Changes to a minibinder against TsaE

The target was the tRNA threonylcarbamoyladenosine biosynthesis protein TsaE from Candidatus Spechtbacteria.

Target sequence: MRYISLSVGETKKFAAELVKKNYPSKKGALVFGLVGELGAGKTHFAQGAAVALGIKRNITSPTFVLMKKYGISSGELKMMYHIDCYRLDSVRDILDLGWSKIILDRRNVVFVEWAEKIKSILPRDTILIFIKDLGGEKREITID

Starting binder: DEEEYDAEIRELIALIEEEAPNLNADVLEVFQIILDEYRELKAAGISGGREILEMLRAFLRVYIPPR

In silico complex, binder last:
């Protein structure tokens, strides 16, 4: 599927709709892999998704801390995890943060920026989202 | 009960180990982390077999392709 977003607001709205369509997962955590160049809008995508999950806190990039987590206070969901692999040295660093428990629990939603860096451990049913900068605020968003 | 969980856990470990040659090293480390958790629970005498069993079932769904 291919979508052209004309603004940050449209990108966030698309992310919100996508999360609602795919929740709840039946296998493990609902995992979205975000792939795109620096500044392509991966964090904006995650921000739009967080709004759909009812998270009221500001979502900020976890680039320097690898992972941030946000509690979800209603419904069947427990946590949203936001992971940024931009500075990742080894897949081991993700494993040491508790990856096994995170992705094997269907109550979690996970957003992985620079997801290609941990392709080897991504769940088979990970939803890969490719974001390409078309200039200005325009973005091409491709799923799968 | 914990004995029934332990028996089923053993069966799932054997099943996953049969698939191990088809799994990459990083995924095998995910599996090993689950096993280490189970060993820690057993060594401490803590109930937790149900959680471990659910994690192993999820591992199969998430990482091992259906036929």
């Amino acid at each position: 599927m291919r979508y052209i977003s004309l603004s940050v607001g449209e990108t966030k709205k698309f992310a919100a709709e996508l999360v609602k369509k795919n929740y709840p997962s039946k296998k493990g955590a609902l995992v979205f892999g975000l792939v795109g160049e620096l500044g392509a809008g991966k964090t904006h995508f995650a921000q739009g998704a967080a709004v759909a999950l009812g998270i009221k806190r500001n979502i900020t990039s976890p680039t320097f801390v690898l992972m941030k987590k946000y509690g979800i206070s209603s419904g069947e969901l427990k946590m949203m995890y936001h992971i940024d692999c931009y500075r990742l040295d080894s897949v081991r660093d993700i494993l040491d943060l508790g990856w096994s428990k995170i992705i094997l629990d269907r109550r979690n939603v996970v957003f992985v920026e620079w997801a290609e860096k941990i392709k080897s451990i991504l769940p088979r049913d990970t939803i890969l989202i490719f974001i390409k900068d078309l200039g200005g605020e325009k973005r091409e968003i491709t799923i799968d | 009960d914990e004995e029934e969980y332990d028996a089923e856990i053993r069966e799932l470990i054997a099943l996953i180990e049969e698939e191990a040659p088809n799994l990459n090293a990083d995924v095998l480390e995910v599996f090993q982390i689950i096993l280490d958790e189970y060993r820690e629970l057993k060594a401490a005498g803590i109930s937790g077999g149900r959680e471990i069993l659910e994690m192993l079932r999820a591992f199969l769904r998430v990482y091992i392709p259906p036929r």

All structures and shifts in binding described here were computed, not measured.

In the first step, N24D+E51D+F59Y appeared strongly detrimental to predicted binding. The binder's loop residue N24 had hydrogen-bonded to the backbone of target S120, F59 in its third helix had rested against target L104, and E51 had made no lasting contact. Aspartate lacks asparagine's donor group, and tyrosine adds a hydroxyl near a hydrophobic partner. Either could have mattered, but the variant could not be placed reliably, and the starting design remained the parent.

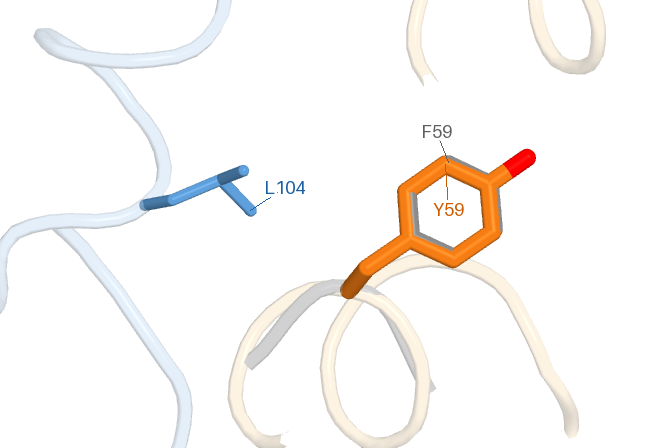
F59Y beside target L104, with the old side chain in gray, the new in orange and the target in blue. These views use one predicted model apiece and draw its polar contacts as dashes; some don't hold up in repeat predictions, and the text doesn't count them.

Following N24K+V62P, predicted binding was greatly reduced, with no convincing complex. Binder V62, late in the third helix, had touched target K27, L104 and P123 and formed a backbone-to-backbone hydrogen bond with R124. Proline lacks an amide hydrogen and distorts helices, so it plausibly upset that arrangement, although N24K may have contributed.

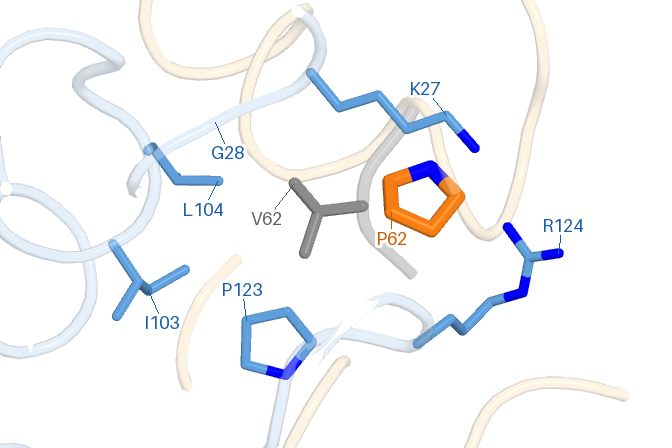
V62P laid onto the earlier design's pose, with target K27, L104, P123 and R124.

When R61E+I64T was introduced, the predicted verdict was improvement. Binder position 61 gave up its hydrogen bond to the backbone of target K27 but still lay against that lysine, and position 64 only grazed R124, as before. Binder Y63 gained target P123, while V62 lost L104 and P65 drew back from R124. Exchanging a positive charge for a negative one probably suited this basic patch, though I64T was not tested separately. This variant became the parent.

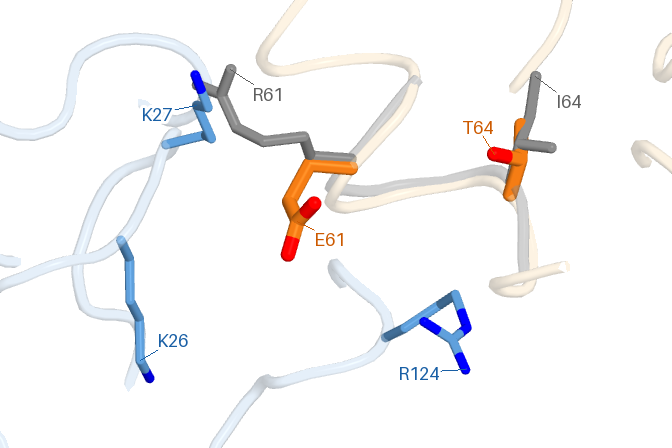
R61E+I64T with target K26, K27 and R124.

Per the model, binding after N24M+F59D fell far below the parent's, and the binder found no dependable position. Methionine could not reproduce N24's polar link to the target's S120 backbone, and aspartate put a charge where a ring had met target L104. Both were plausible liabilities.

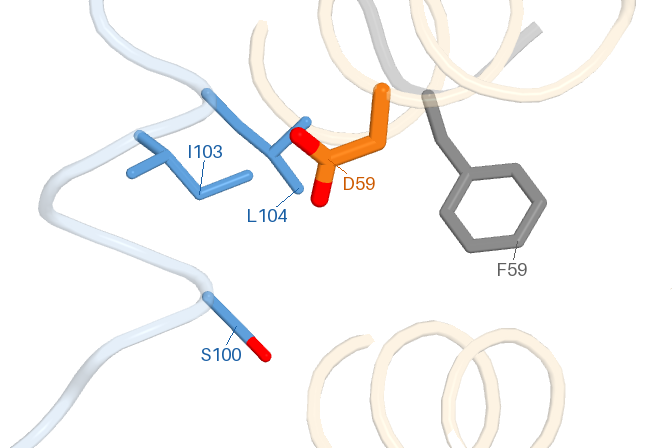
F59D laid onto the earlier design's pose, with target S100, I103 and L104.

According to the prediction, F59M+P66V made the binder much worse at holding the target. Methionine kept position 59 hydrophobic but lacked the flat, rigid ring, while valine may have loosened the tail where binder P66 had leaned on target R124. With no trustworthy structure, the cause stayed open.

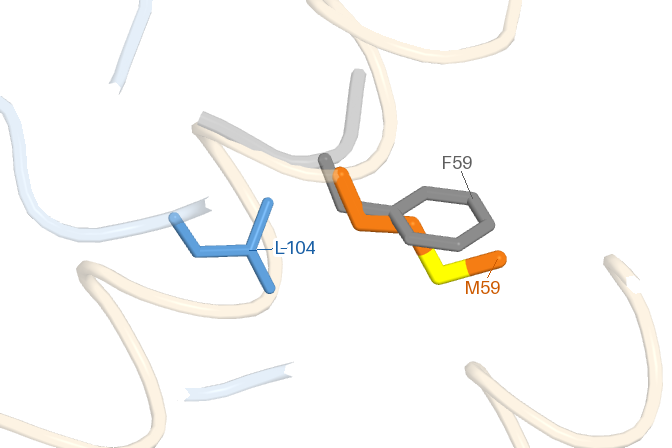
F59M beside target L104.

A58M+Y63F+P66V appeared very damaging to predicted binding and gave no credible complex. The binder's small A58 had fitted against target K27 and L104, where methionine may have been too bulky. Binder Y63 had nestled among target I103, I121 and P123, hydrogen-bonding to W99 and the I121 backbone. Phenylalanine kept the ring but lacked the hydroxyl for such bonds. The recurring P66V also clouded the attribution.

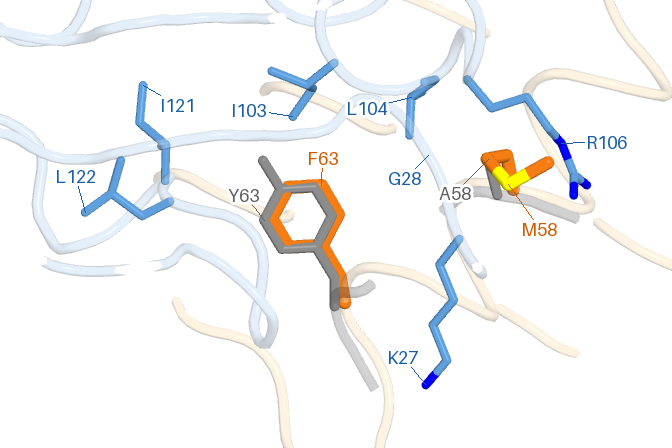
Y63F and A58M with target K27, L104, I103 and I121.

Following D26T+A58R, modelled binding dropped sharply and the docking became uncertain. D26, in the binder's second helix, had lain against target V91, S120 and I121 and hydrogen-bonded to S120, an arrangement threonine might not have matched. Arginine at 58 brought both bulk and positive charge toward target K27.

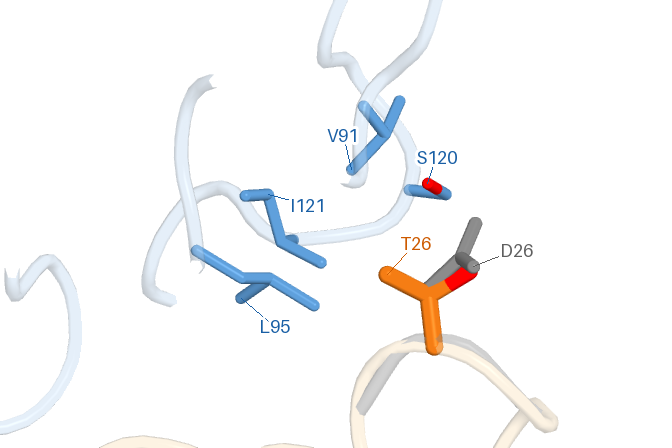
D26T with target V91, L95, S120 and I121.

With E37Y+F59W+P65D introduced, the computed verdict was severe impairment. Tyrosine removed the charge behind binder E37's salt bridge to target K101, tryptophan enlarged the ring beside L104, and aspartate replaced a proline that had only skimmed R124. No reliable arrangement emerged to distinguish these effects.

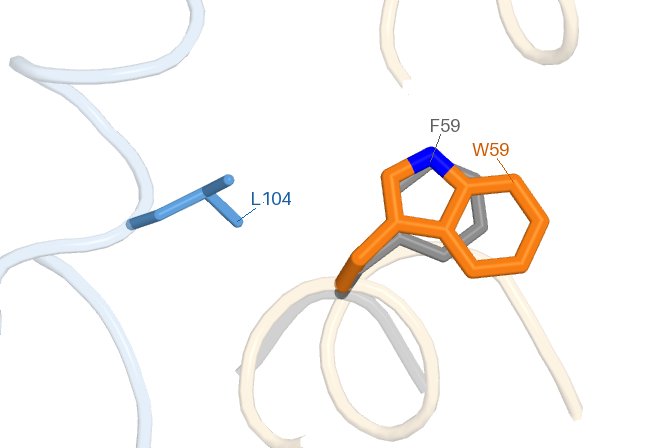
F59W beside target L104.

Per the model, F59L+P65Y moved binding steeply downward, again without a well-defined complex. Leucine should have been chemically compatible with target L104, so shape may have mattered, or else the loss of the binder's tail proline. Every replacement of F59 so far had accompanied a large decline, though always alongside other changes.

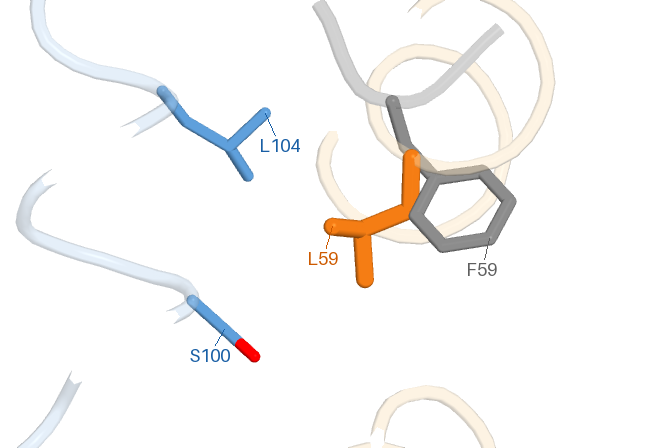
F59L with target S100 and L104.

According to the prediction, E37L+E61A left the binder worse at holding the target. Binder L37 scarcely reached target K101, where glutamate had formed a salt bridge. A61 still touched target K27, and binder I33 gained contact with S100. Removing acidic side chains that faced lysines probably weakened the charge complementarity. The parent was kept.

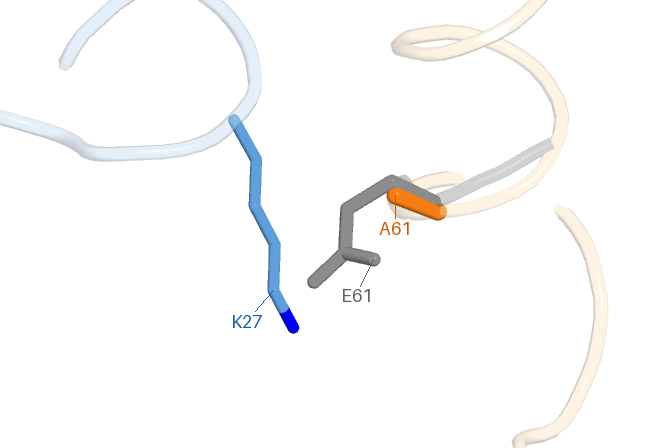
E61A beside target K27.

V62Q+T64V appeared detrimental to predicted binding. Binder Q62 kept the P123 contact and the main-chain bond to target R124, and added hydrogen bonds to the backbones of K27, R124 and D125 and to the D125 side chain. Binder V64 and E61 also bonded to R124 through backbone atoms. This richer network did not explain the decline, although the cost of stripping water from polar groups may have offset it.

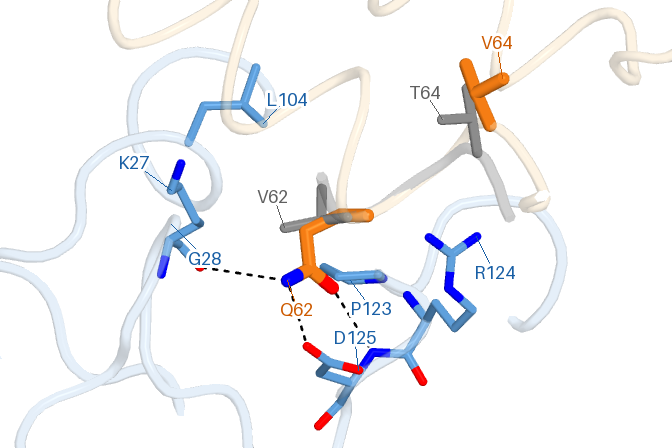
V62Q+T64V with target K27, P123, R124 and D125.

Following N24Q+I33Y, predicted binding was reduced. Glutamine retained the amide at binder position 24 but lost the hydrogen bond to the target's S120 backbone, suggesting that asparagine's shorter reach mattered. Y33, in the second helix, settled against target S100, which isoleucine had only brushed along with L95. Neither that contact nor binder Y63's new one with L104 rescued the pair.

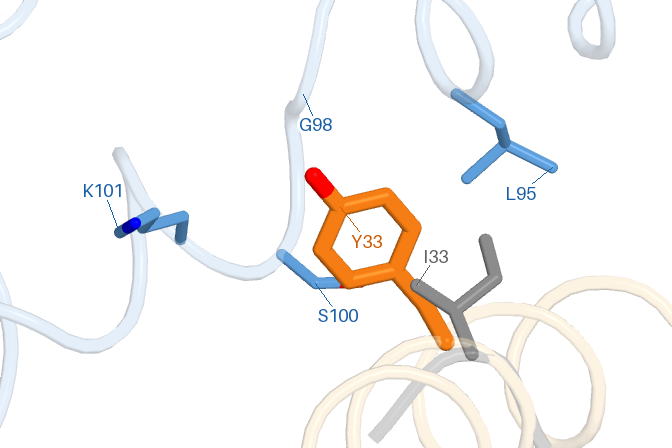
I33Y with target L95, G98, S100 and K101.

When V30I+L53A+M55R was introduced, the prediction was for improvement. In the binder's second helix, V30 had touched only target S100, whereas I30 reached L95, W99, S100 and I121, apparently filling a largely hydrophobic patch. R55 kept methionine's contacts with target K101 and L104 and added a hydrogen bond to S100, despite bringing a like charge near K101. Position 53 stayed off the interface, and binder I34 drew away from L104. I30 offered the simplest explanation, but was not isolated. All three changes passed into the new parent.

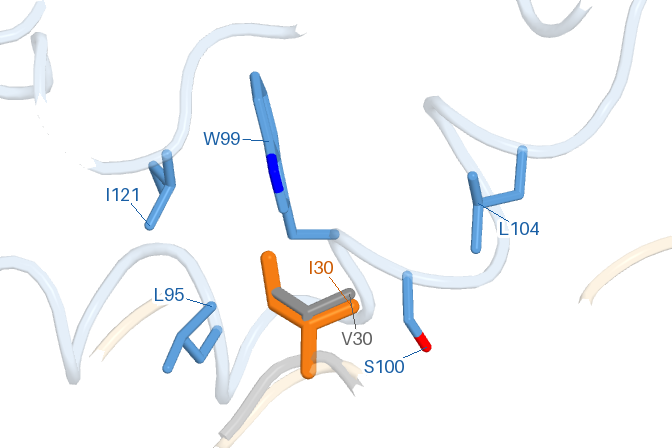
V30I with target L95, W99, S100, L104 and I121.

Per the model, I34V+V62A moved binding upward. Binder position 34 remained marginal to target S100 and L104, and A62 preserved both the P123 contact and the backbone bond with R124. Binder I33 met S100, and E61 hydrogen-bonded to the K27 backbone, though it also neared the acidic D125. Binder D26 and R55 lost their hydrogen bonds to S120 and S100, and F59 left L104. Smaller side chains may have let the helices seat better, but the contacts gave no clear answer. This design became the parent.

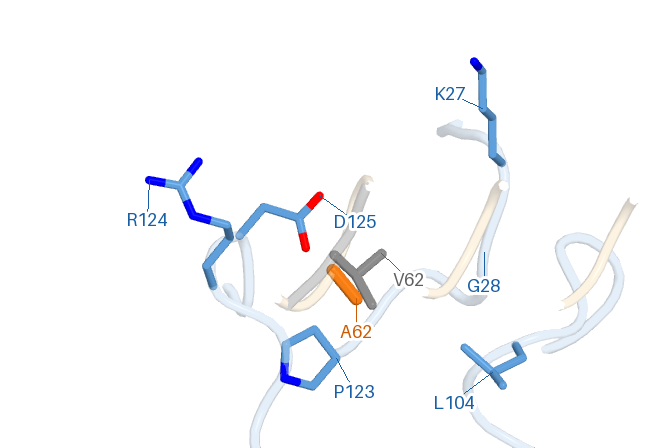
V62A with target K27, L104, P123 and R124.

According to the prediction, R57D+A62R made the binder about equally good at holding the target. Binder D57 formed a salt bridge with target K27, which arginine had hardly touched. R62 formed another with D125 and hydrogen-bonded to the target backbone at A29 and I103. Meanwhile, binder D26 lost I121, E61 lost its bond to K27, and E29 approached the like-charged target D96. Gains and losses may have cancelled, and the parent stayed.

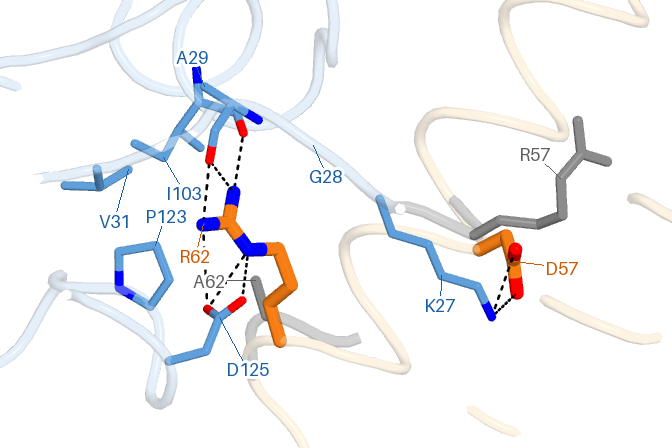
A62R and R57D with target K27, A29, I103 and D125.

A62Y+T64W appeared markedly detrimental to predicted binding. Binder Y62 retained the P123 contact and R124 backbone bond and added hydrogen bonds to the target backbone at G28 and A29, while W64 made a backbone bond to R124. Binder E29 again approached target D96, but it had done so in the previous step without an overall loss. The large rings may have been awkward to accommodate; the contacts alone did not account for the fall.

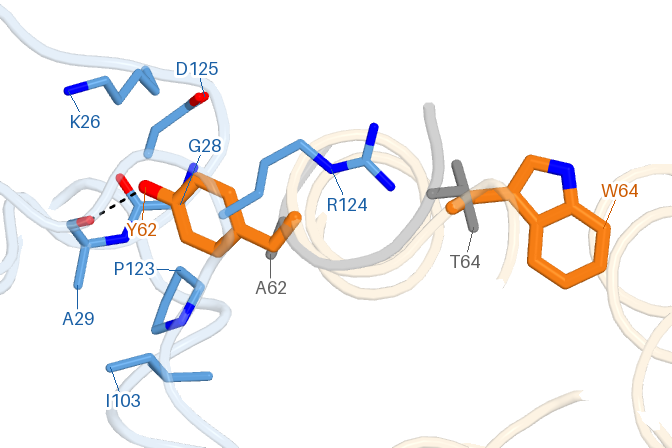
A62Y+T64W with target G28, A29, P123 and R124.

Following Y38W+A62G+Y63F, predicted binding was greatly reduced, and no reliable complex formed. Binder Y38 had made no consistent contact with the target. Glycine at 62 removed the methyl group against target P123 and may have frayed the helix end. Phenylalanine again removed the hydroxyl from Y63, the residue bonded to target W99 and I121, making it a recurring but unproven suspect.

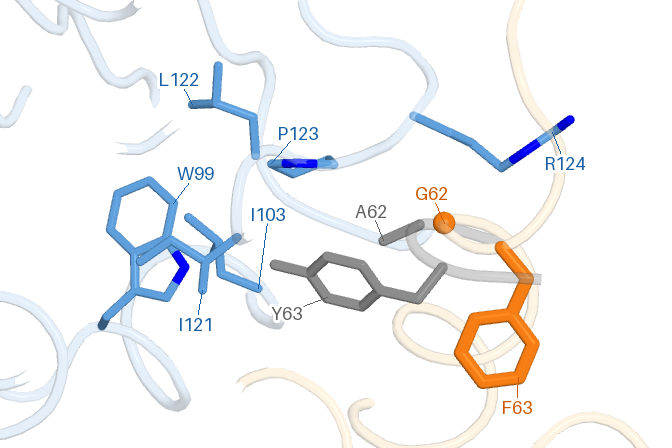
Y63F and A62G laid onto the earlier design's pose, with target W99, I121, P123 and R124.

With A58D+E61L introduced, the predicted verdict was heavy impairment, and the binder's placement was uncertain. Aspartate put a charge into the close fit against target L104, for which nearby K27 may not have compensated. Leucine removed the acidic side chain that had lain along K27 and bonded to its backbone. The parent was retained.

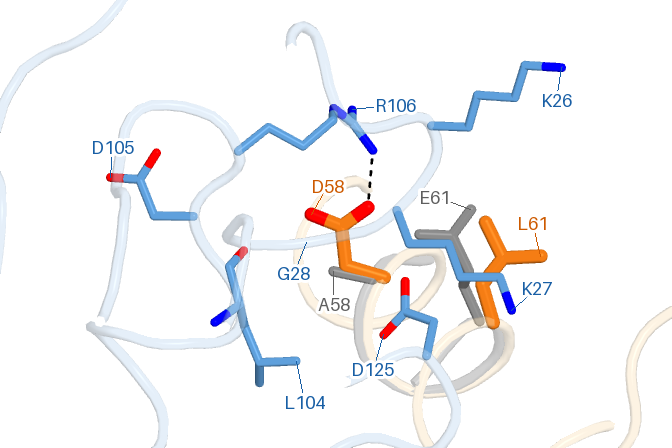
A58D+E61L with target K27, L104, D105 and D125.

The best design overall came from the I34V+V62A step and carried V30I+I34V+L53A+M55R+R61E+V62A+I64T. It was predicted to bind far better than the starting design, with a confidently modelled interface.

Final binder: DEEEYDAEIRELIALIEEEAPNLNADVLEIFQIVLDEYRELKAAGISGGREIAERLRAFLEAYTPPR

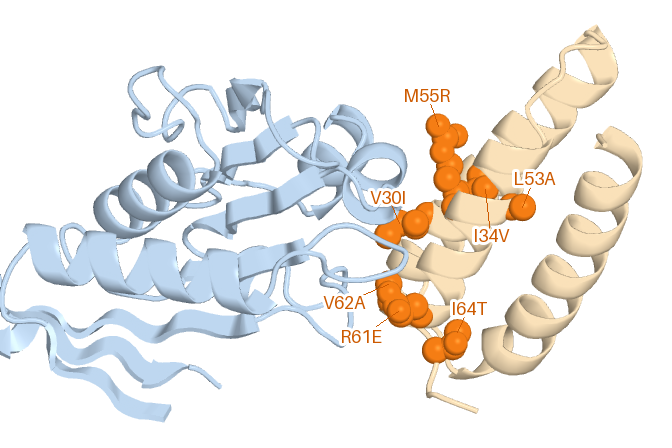
The whole final complex, with the target pale blue, the binder pale orange and side chains that differ from the start as orange spheres.

Because changes always came in groups, the preferences at single positions remained inferences. At the hydrophobic centre of the site, the predictions favored isoleucine at binder position 30, against target L95, W99 and I121, and tyrosine at 63, with its ring among I103, I121, L122 and P123 and hydrogen bonds to W99 and the I121 backbone. Alanine suited 58, beside target K27 and L104, and also 62, where the main chain paired with R124. Arginine at 62 was tolerated alongside R57D, but extra hydrogen bonds from that position never brought a predicted gain.

Around the rim, the predictions favored binder N24 for the target's S120 backbone, D26 against V91 and I121, E29 paired with R92, I33 on S100, and glutamate at 61 beside K27. A long side chain at 55, methionine or arginine, covered target K101 and L104. They also favored leaving binder E37, F59 and the tail prolines alone, even though these were not among the final design's main contacts. They argued against bulk or charge at 58, proline, glycine or an aromatic ring at 62, and loss of the hydroxyl at 63.